Mutational analysis of a minibinder against a YkgJ family protein

The target is a YkgJ family cysteine cluster protein from Thermoprotei, and the sequence used may represent one domain of it. Its site is formed by a loop near the amino terminus and a later stretch of loop and helix.

Target sequence: MFENIYCLRCNKCCRDTEMILLLSDIDRITDKGFRDFYELKNGFYVLSNINGKCVFLDPTGRCIIYEDRPLGCRVYPLILDEDNGAMLDKYCPLSDFFVTLKHDLRRGCELLVQFMDELSRDYGYSVDINKLKATCEKLINK

Starting minibinder, 75 residues: GLPPVEFTQTIKGKDITFEASDEEEYMIAFFLANVAKAGWSDEKVDRQLEALNFSKEERAMIIRQYRALKEEVNQ

Computed backbone of the complex, before any changes:
Amino acid sequence: MFENIYCLRCNKCCRDTEMILLLSDIDRITDKGFRDFYELKNGFYVLSNINGKCVFLDPTGRCIIYEDRPLGCRVYPLILDEDNGAMLDKYCPLSDFFVTLKHDLRRGCELLVQFMDELSRDYGYSVDINKLKATCEKLINK
Amino acid sequence: GLPPVEFTQTIKGKDITFEASDEEEYMIAFFLANVAKAGWSDEKVDRQLEALNFSKEERAMIIRQYRALKEEVNQ
């Protein structure tokens, strides 16, 4: 959703990541020739870390699979919180800046809905889609 | 990088044109335009840049750009 260049100087979310992978993410990245980039944790496939860094984070702070990033990585820092609905994760230092980007937030919300639909199909995770969409509109119009 | 690009932002009723010769220049200009629209103080901009690991020298340069932008908007 947001340009990777904002993250080059930070990459905080690419350290000790717990990013859940959709089966479509795994298929796409595997088809590009990558192996050994995820592990099973609490019933979910998640991105692997090596020495505390996402397996795809290179030494310059760039994602070597940027064009094929997991959908969750493309949506982050936009998340679905169980209690509050769609929101920007305060763990990301750019959260206050990203809230000003209404065009990007709308696109991000579309991707978040897609992510949650696929997550539900892949893992049986239950999502209140109407709450997600309503809280997304509140966030965009805030 | 990107070829030099020109883009325009309307900030508090005034059209401001920016030029950028690479991705980082574009990001900084876009960032400054949007935080100017949002009314961020110099101090809030500095803290954001520090959280993004910009050096003290880099932040000083970017804050000078922000101040110049705010002056242009107010003309």

In the starting model, binder helix 1 lies against target Ile5, Tyr6, Phe97 and Leu101, while helix 2 meets target Pro93 and Leu94. Binder Glu24 and Glu58 form salt bridges with target Arg9. Every structure, gain, loss and neutral result described here is computed rather than measured.

Each candidate derives from the parent, the best design at that point. Residues numbered 21 to 58 below belong to the binder, and all others to the target.

1. Asn34Leu replaces a helix 1 amide that rests against target Phe97 and Leu101. The calculation strongly disfavors it and yields no reliable complex. Although the neighbors are hydrophobic, the polarity or shape of asparagine seems to matter here.

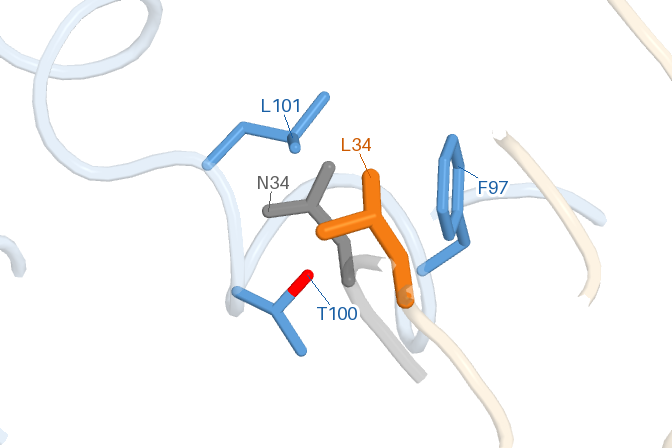
Asn34Leu beside target Phe97, Thr100 and Leu101, with the old side chain gray, the new one orange and target residues blue. Here and below, any dashes link polar atoms that lie close in one sampled model; the text counts only contacts that most of the models share.

2. Glu24Gln + Phe30His + Gln48His + Asn53Gln spans the interface. In helix 1, Glu24 pairs with target Arg9 and Phe30 touches Tyr6 and Leu101. Gln48 in helix 2 contacts Leu94 and hydrogen-bonds to the Pro93 backbone, while loop residue Asn53 bonds to the Arg9 backbone. This candidate is predicted to bind better and becomes the parent. His30 adds a hydrogen bond to Tyr6, His48 keeps Leu94, and Gln24 and Gln53 both hydrogen-bond to Arg9, whose salt bridges disappear. Binder Phe31 also engages Tyr6, so a closer fit around that tyrosine may contribute, though no mutation can be credited individually.

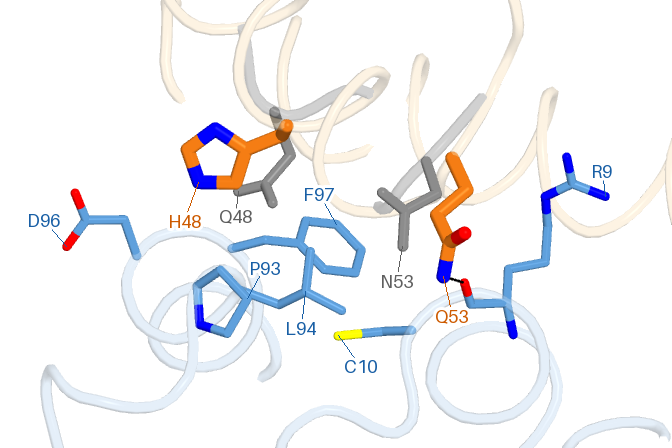
Gln48His + Asn53Gln with target Arg9, Pro93 and Leu94.

3. Glu23Leu + Val35Ile + Lys44Leu + Leu52Met alters helix 1 contacts with target Ile5 and Phe97, the helix 2 salt bridge from Lys44 to Asp96, and a helix 2 leucine touching Tyr6, Arg9 and Leu94. The result is a far poorer predicted binder with no dependable placement. Losing the salt bridge or the leucine's branched shape could be responsible.

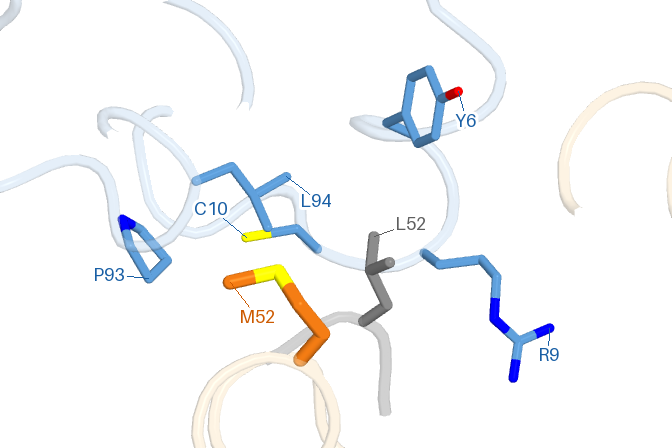
Leu52Met laid onto the parent's pose, near target Tyr6, Arg9 and Leu94.

4. Tyr26Gly + Phe31Ala + Leu52Val shortens three side chains. In helix 1, Tyr26 grazes target Ile5 and Phe31 contacts Tyr6 and Phe97, while Leu52 sits among Tyr6, Arg9 and Leu94. The combination is predicted to weaken binding greatly, and the complex becomes uncertain. Smaller residues probably leave gaps, and glycine may destabilize the helix.

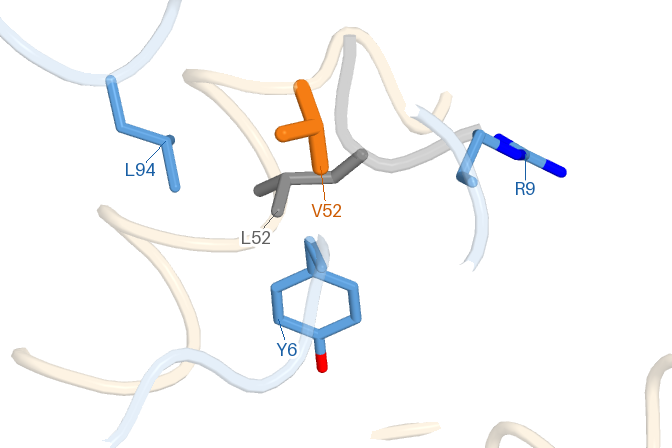
Leu52Val with target Tyr6, Arg9 and Leu94.

5. Phe31Tyr + Leu52Ile + Gln53Ile changes the same phenylalanine and leucine, both neighbors of target Tyr6, and the loop glutamine bonded to Arg9. It is far inferior by the score. Tyr31 keeps Phe97, Ile52 meets Pro93 and Leu94, and Ile53 retains a backbone bond to Arg9. None of them reaches Tyr6, and binder Lys44 leaves Asp96, losses that together may explain the decline.

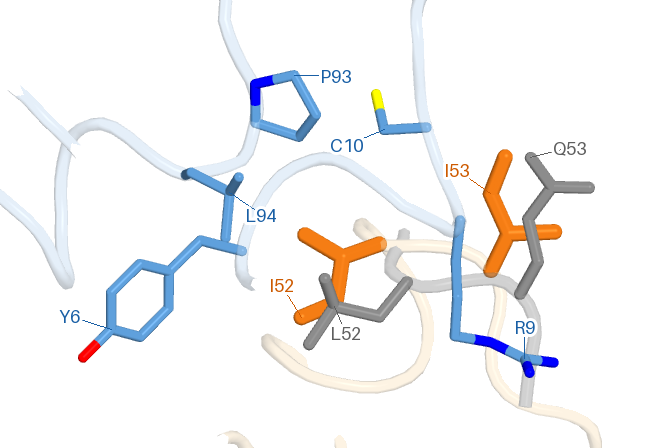
Leu52Ile + Gln53Ile with target Tyr6, Arg9, Pro93 and Leu94.

6. Glu58Gln neutralizes a helix 3 residue that only brushes target Arg9. Predicted binding is essentially unchanged, and the parent is kept. Glutamine is equally peripheral, suggesting that the charge contributes little in this arrangement.

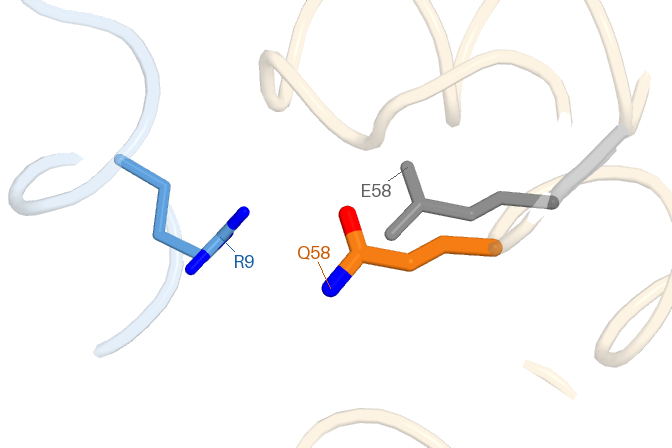
Glu58Gln beside target Arg9.

7. Trp40Phe reduces the size of a loop aromatic that lies against target Asp96 and Phe97. The mutation is favored by the calculation and carried forward. Phe40 preserves both contacts, and binder His48 now reaches Phe97. The smaller ring may let neighboring side chains settle more closely around the target phenylalanine.

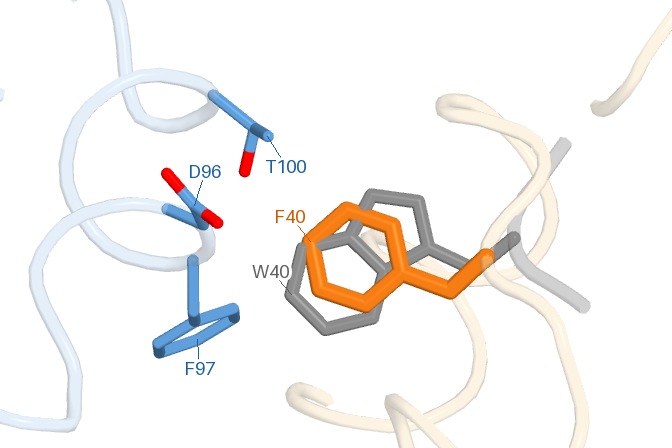
Trp40Phe with target Asp96, Phe97 and Thr100.

8. Ala51Asn puts an amide where a helix 2 methyl group meets target Pro93. The candidate is predicted to bind much worse and cannot be positioned with confidence. A larger, polar group plausibly fits badly against the proline ring.

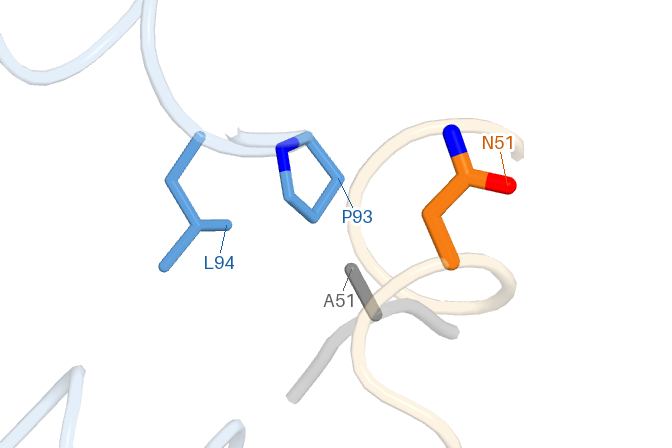
Ala51Asn laid onto the parent's pose, beside target Pro93 and Leu94.

9. Ser21Thr + His30Asp + Val35Gly + His48Phe involves a loop serine without a steady partner, the histidine bonded to target Tyr6, the valine on Phe97, and the histidine against Leu94 and Phe97. The calculation disfavors the set. Asp30 still bonds to Tyr6 but no longer packs against it, and Gly35 scarcely reaches Phe97. Although Phe48 extends to Asp96, the thinner packing and lost backbone bonds from helix 1 to Tyr6 may outweigh that gain.

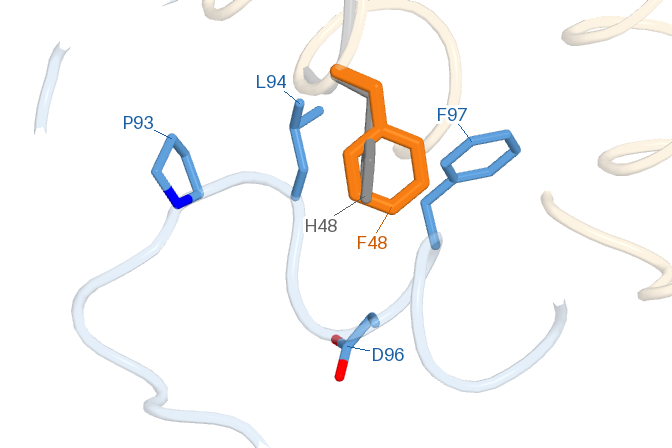
His48Phe with target Pro93, Leu94, Asp96 and Phe97.

10. Tyr26Trp + Lys44His + Leu52Glu affects a marginal contact with target Ile5, the salt bridge to Asp96, and packing against Tyr6 and Leu94. It is much inferior by the score, with no credible bound arrangement. Burying a carboxylate among nonpolar groups is a likely cost, although the other mutations may share responsibility.

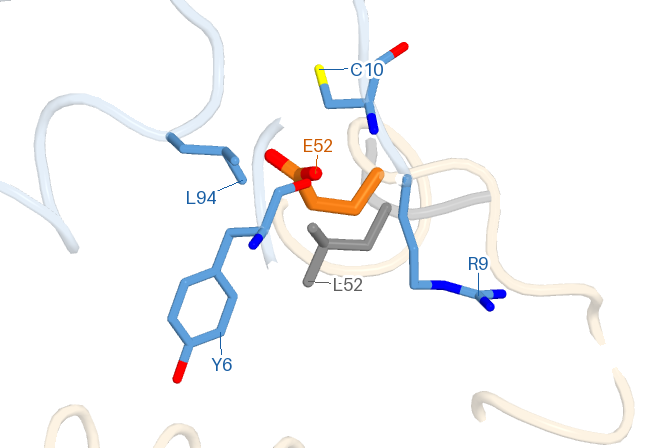
Leu52Glu laid onto the parent's pose, near target Tyr6, Arg9 and Leu94.

11. Glu23Lys + Ala38Arg + Phe40Arg introduces positive charges into helix 1 and the following loop. In the parent, Glu23 touches target Ile5, Ala38 just reaches Thr100, and Phe40 covers Asp96 and Phe97. Binding is predicted to weaken sharply, and no trustworthy complex emerges. Removing the ring beside Phe97, or repulsion from target Arg9, could account for this.

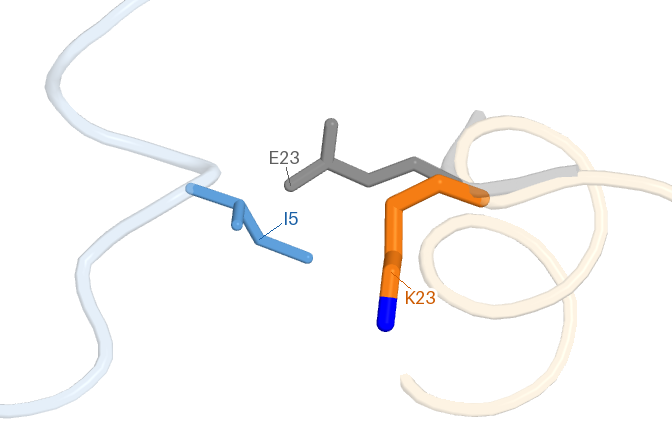
Glu23Lys laid onto the parent's pose, beside target Ile5.

12. Met27Ala shortens a helix 1 side chain that spans target Ile5, Tyr6 and Arg9. This gives a much poorer predicted binder. Ala27 touches only Ile5, and binder His30 and Phe31 lose their hydrogen bonds to Tyr6, although Asn34 gains one. A methyl group apparently offers too little in exchange for the methionine's packing.

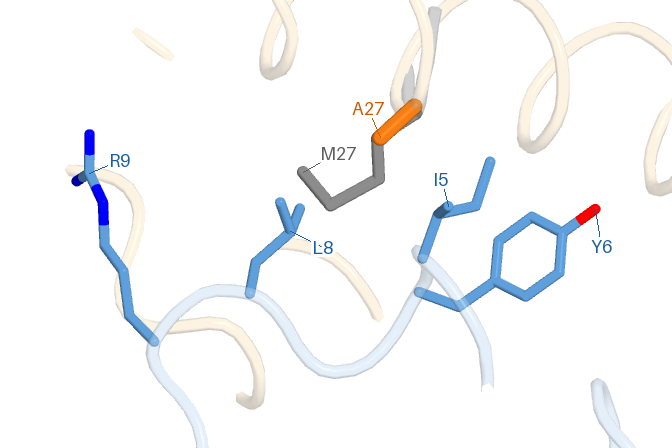
Met27Ala with target Ile5, Tyr6, Leu8 and Arg9.

13. Val35Thr exchanges a methyl for a hydroxyl where helix 1 meets target Phe97. The calculation rates it about equal, so valine stays. Thr35 keeps the contact, and new binder contacts with Thr100 and the Phe97 backbone bring no clear advantage. The shared branched shape may matter more than polarity.

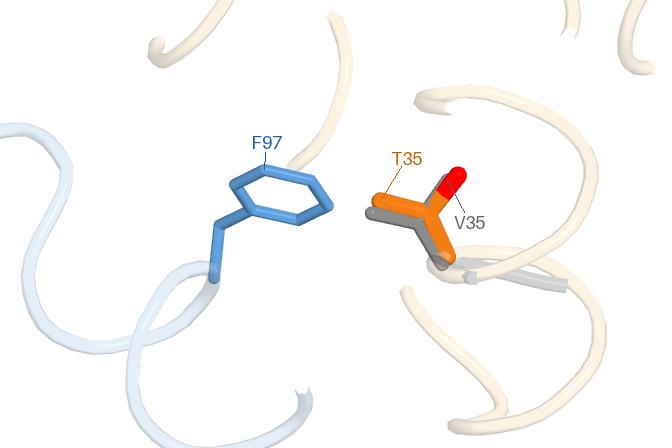
Val35Thr beside target Phe97.

14. Gln24Glu + Met27Ser + Phe31Tyr runs along one face of helix 1, where Gln24 bonds to target Arg9, Met27 spans Ile5, Tyr6 and Arg9, and Phe31 contacts Tyr6 and Phe97. The candidate is superior by the score and becomes the parent. Glu24 restores its salt bridge, Ser27 hydrogen-bonds to the Ile5 backbone, and both touch Leu8. Tyr31 keeps both aromatic partners, while Asn34 replaces His30 in bonding to Tyr6. Serine's hydroxyl may supply what alanine lacked, but the mutations are not separated, and candidate 5 shows that Tyr31 does not ensure a gain.

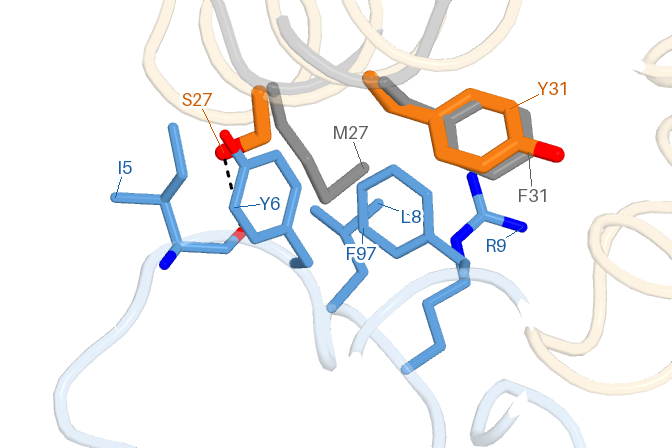
Met27Ser + Phe31Tyr with target Ile5, Tyr6, Leu8 and Phe97.

15. Tyr26Leu + Ser27His + His30Trp + Asn34Ala changes three helix 1 residues around target Ile5, together with the asparagine that bonds to Tyr6 and touches Phe97 and Leu101. It is heavily disfavored by the calculation. His27 contacts Ile5 and Tyr6, but Leu26 has no steady partner, Trp30 only skims Tyr6, and Ala34 keeps just Phe97. The missing serine and asparagine hydrogen bonds, and crowding by larger rings, are plausible causes.

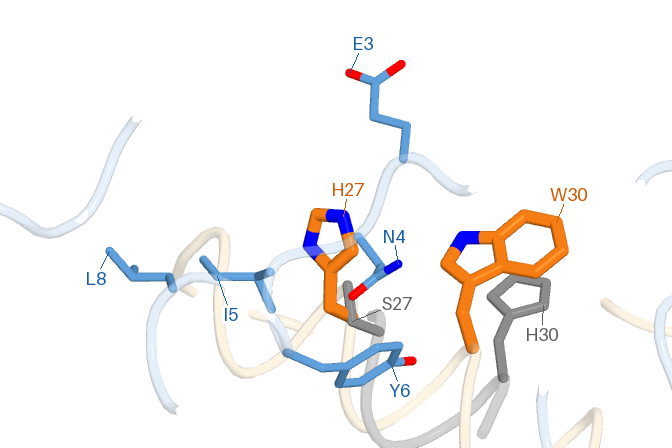
Ser27His + His30Trp with target Ile5, Tyr6 and Leu8.

16. Ile28Ala + Ala51Ser + Phe54Met + Glu58Asp touches all three helices and a loop. Ile28 grazes target Leu8, Ala51 meets Pro93, loop residue Phe54 lies against Leu8 and Arg9, and Glu58 now pairs with Arg9. Predicted binding is far worse, and the binder's position is unresolved. Reduced packing around Leu8 and the shorter reach of aspartate might both contribute.

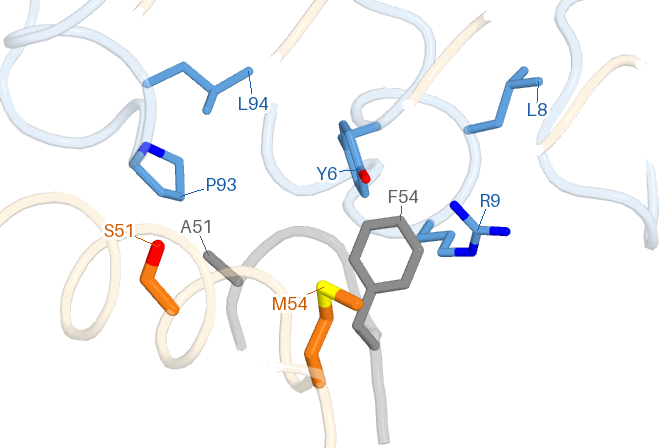
Phe54Met + Ala51Ser with target Leu8, Arg9 and Pro93.

17. Tyr31Phe + Leu52Asn + Gln53Arg alters the ring against target Tyr6 and Phe97, the leucine now touching Cys7, Leu8 and Leu94, and the glutamine beside Arg9. The calculation strongly disfavors it and finds no convincing complex. Asparagine probably suits the nonpolar patch poorly, and the new arginine may repel Arg9. The value of the tyrosine hydroxyl remains unknown.

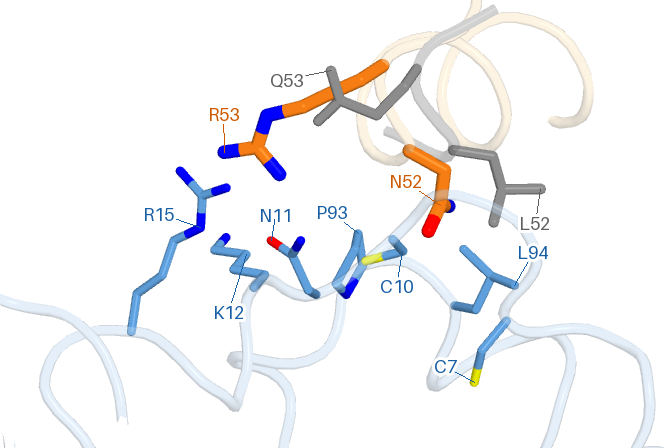
Leu52Asn + Gln53Arg laid onto the parent's pose, near target Cys7, Cys10, Lys12 and Leu94.

18. Ser27Met + Tyr31Leu + Gln53His replaces the serine bonded to target Ile5, the ring against Tyr6 and Phe97, and the glutamine on Arg9. This candidate is predicted to bind worse. Met27 regains its earlier contacts but lacks Leu8 and the Ile5 hydrogen bond, Leu31 touches both aromatics, and His53 shifts to Cys10. Binder Asn34 and His48 lose their bonds to Tyr6 and Asp96, respectively, but other contacts form, so the cause is unclear.

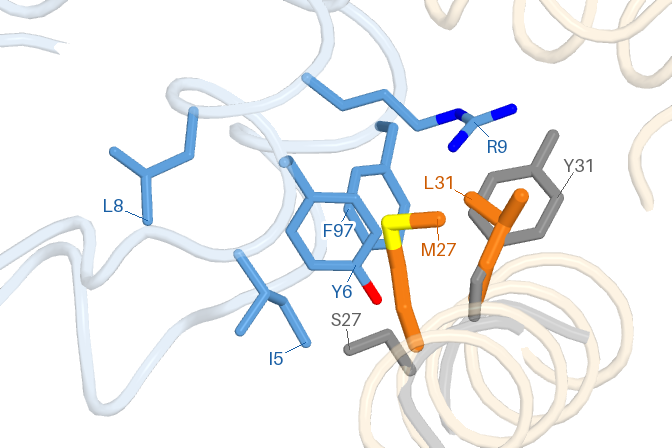
Ser27Met + Tyr31Leu with target Ile5, Tyr6, Arg9 and Phe97.

19. Glu24Leu + Val35Ser + Leu52Ile + Glu58Asp changes both glutamates paired with target Arg9, the valine on Phe97, and the leucine against Cys7, Leu8 and Leu94. It is a far poorer predicted binder. The salt bridges vanish, Ser35 hardly meets Phe97, and Ile52 trades Cys7 and Leu8 for Tyr6 and Cys10. Ser27 also loses its bond to Ile5, suggesting a looser hold on the amino-terminal loop.

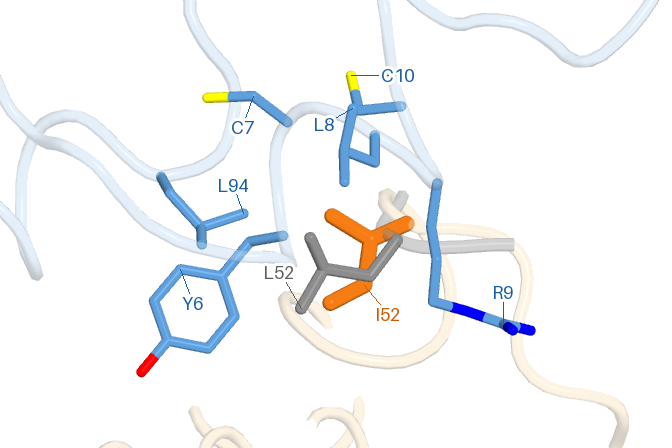
Leu52Ile with target Tyr6, Cys7, Leu8, Cys10 and Leu94.

The best design overall is candidate 14, which is predicted to bind far better than the start and has a confidently modelled interface. It carries Met27Ser + Phe30His + Phe31Tyr + Trp40Phe + Gln48His + Asn53Gln, with position 24 restored to glutamate.

Final sequence: GLPPVEFTQTIKGKDITFEASDEEEYSIAHYLANVAKAGFSDEKVDRHLEALQFSKEERAMIIRQYRALKEEVNQ

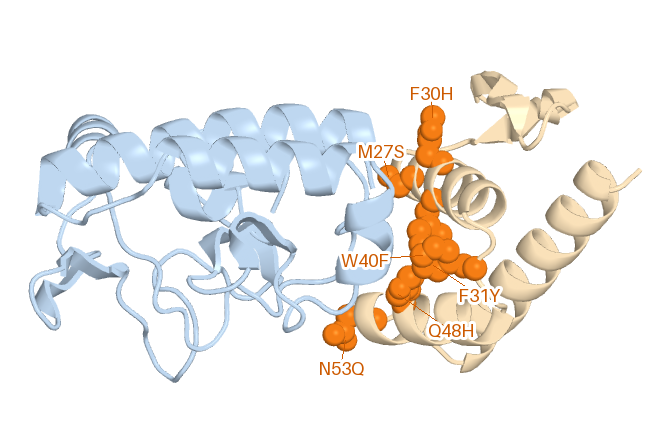
The final complex, with the target pale blue, the binder pale orange and side chains that differ from the start as orange spheres.

The predictions favor a binder that holds both parts of the site. At the target's amino-terminal loop, the preferred design places Glu24 and Glu58 against Arg9, supported by Gln53 and Phe54, although an earlier parent manages without those salt bridges. Position 27 appears to need either methionine's reach or, in the final setting, serine's hydrogen bond to Ile5. Target Tyr6 is best served by His30, an aromatic ring at 31 and the amide of Asn34.

Around target Phe97, the predictions favor a small branched residue at 35, phenylalanine over tryptophan at 40, and histidine nearby at 48. They also favor compact Ala51 against Pro93, and Leu52 linking Leu94 to the amino-terminal loop. Every candidate replacing Leu52 is predicted to bind far worse, though always with other mutations present. The clearest substitutions to avoid, each disfavored on its own, are alanine at 27, leucine at 34 and asparagine at 51.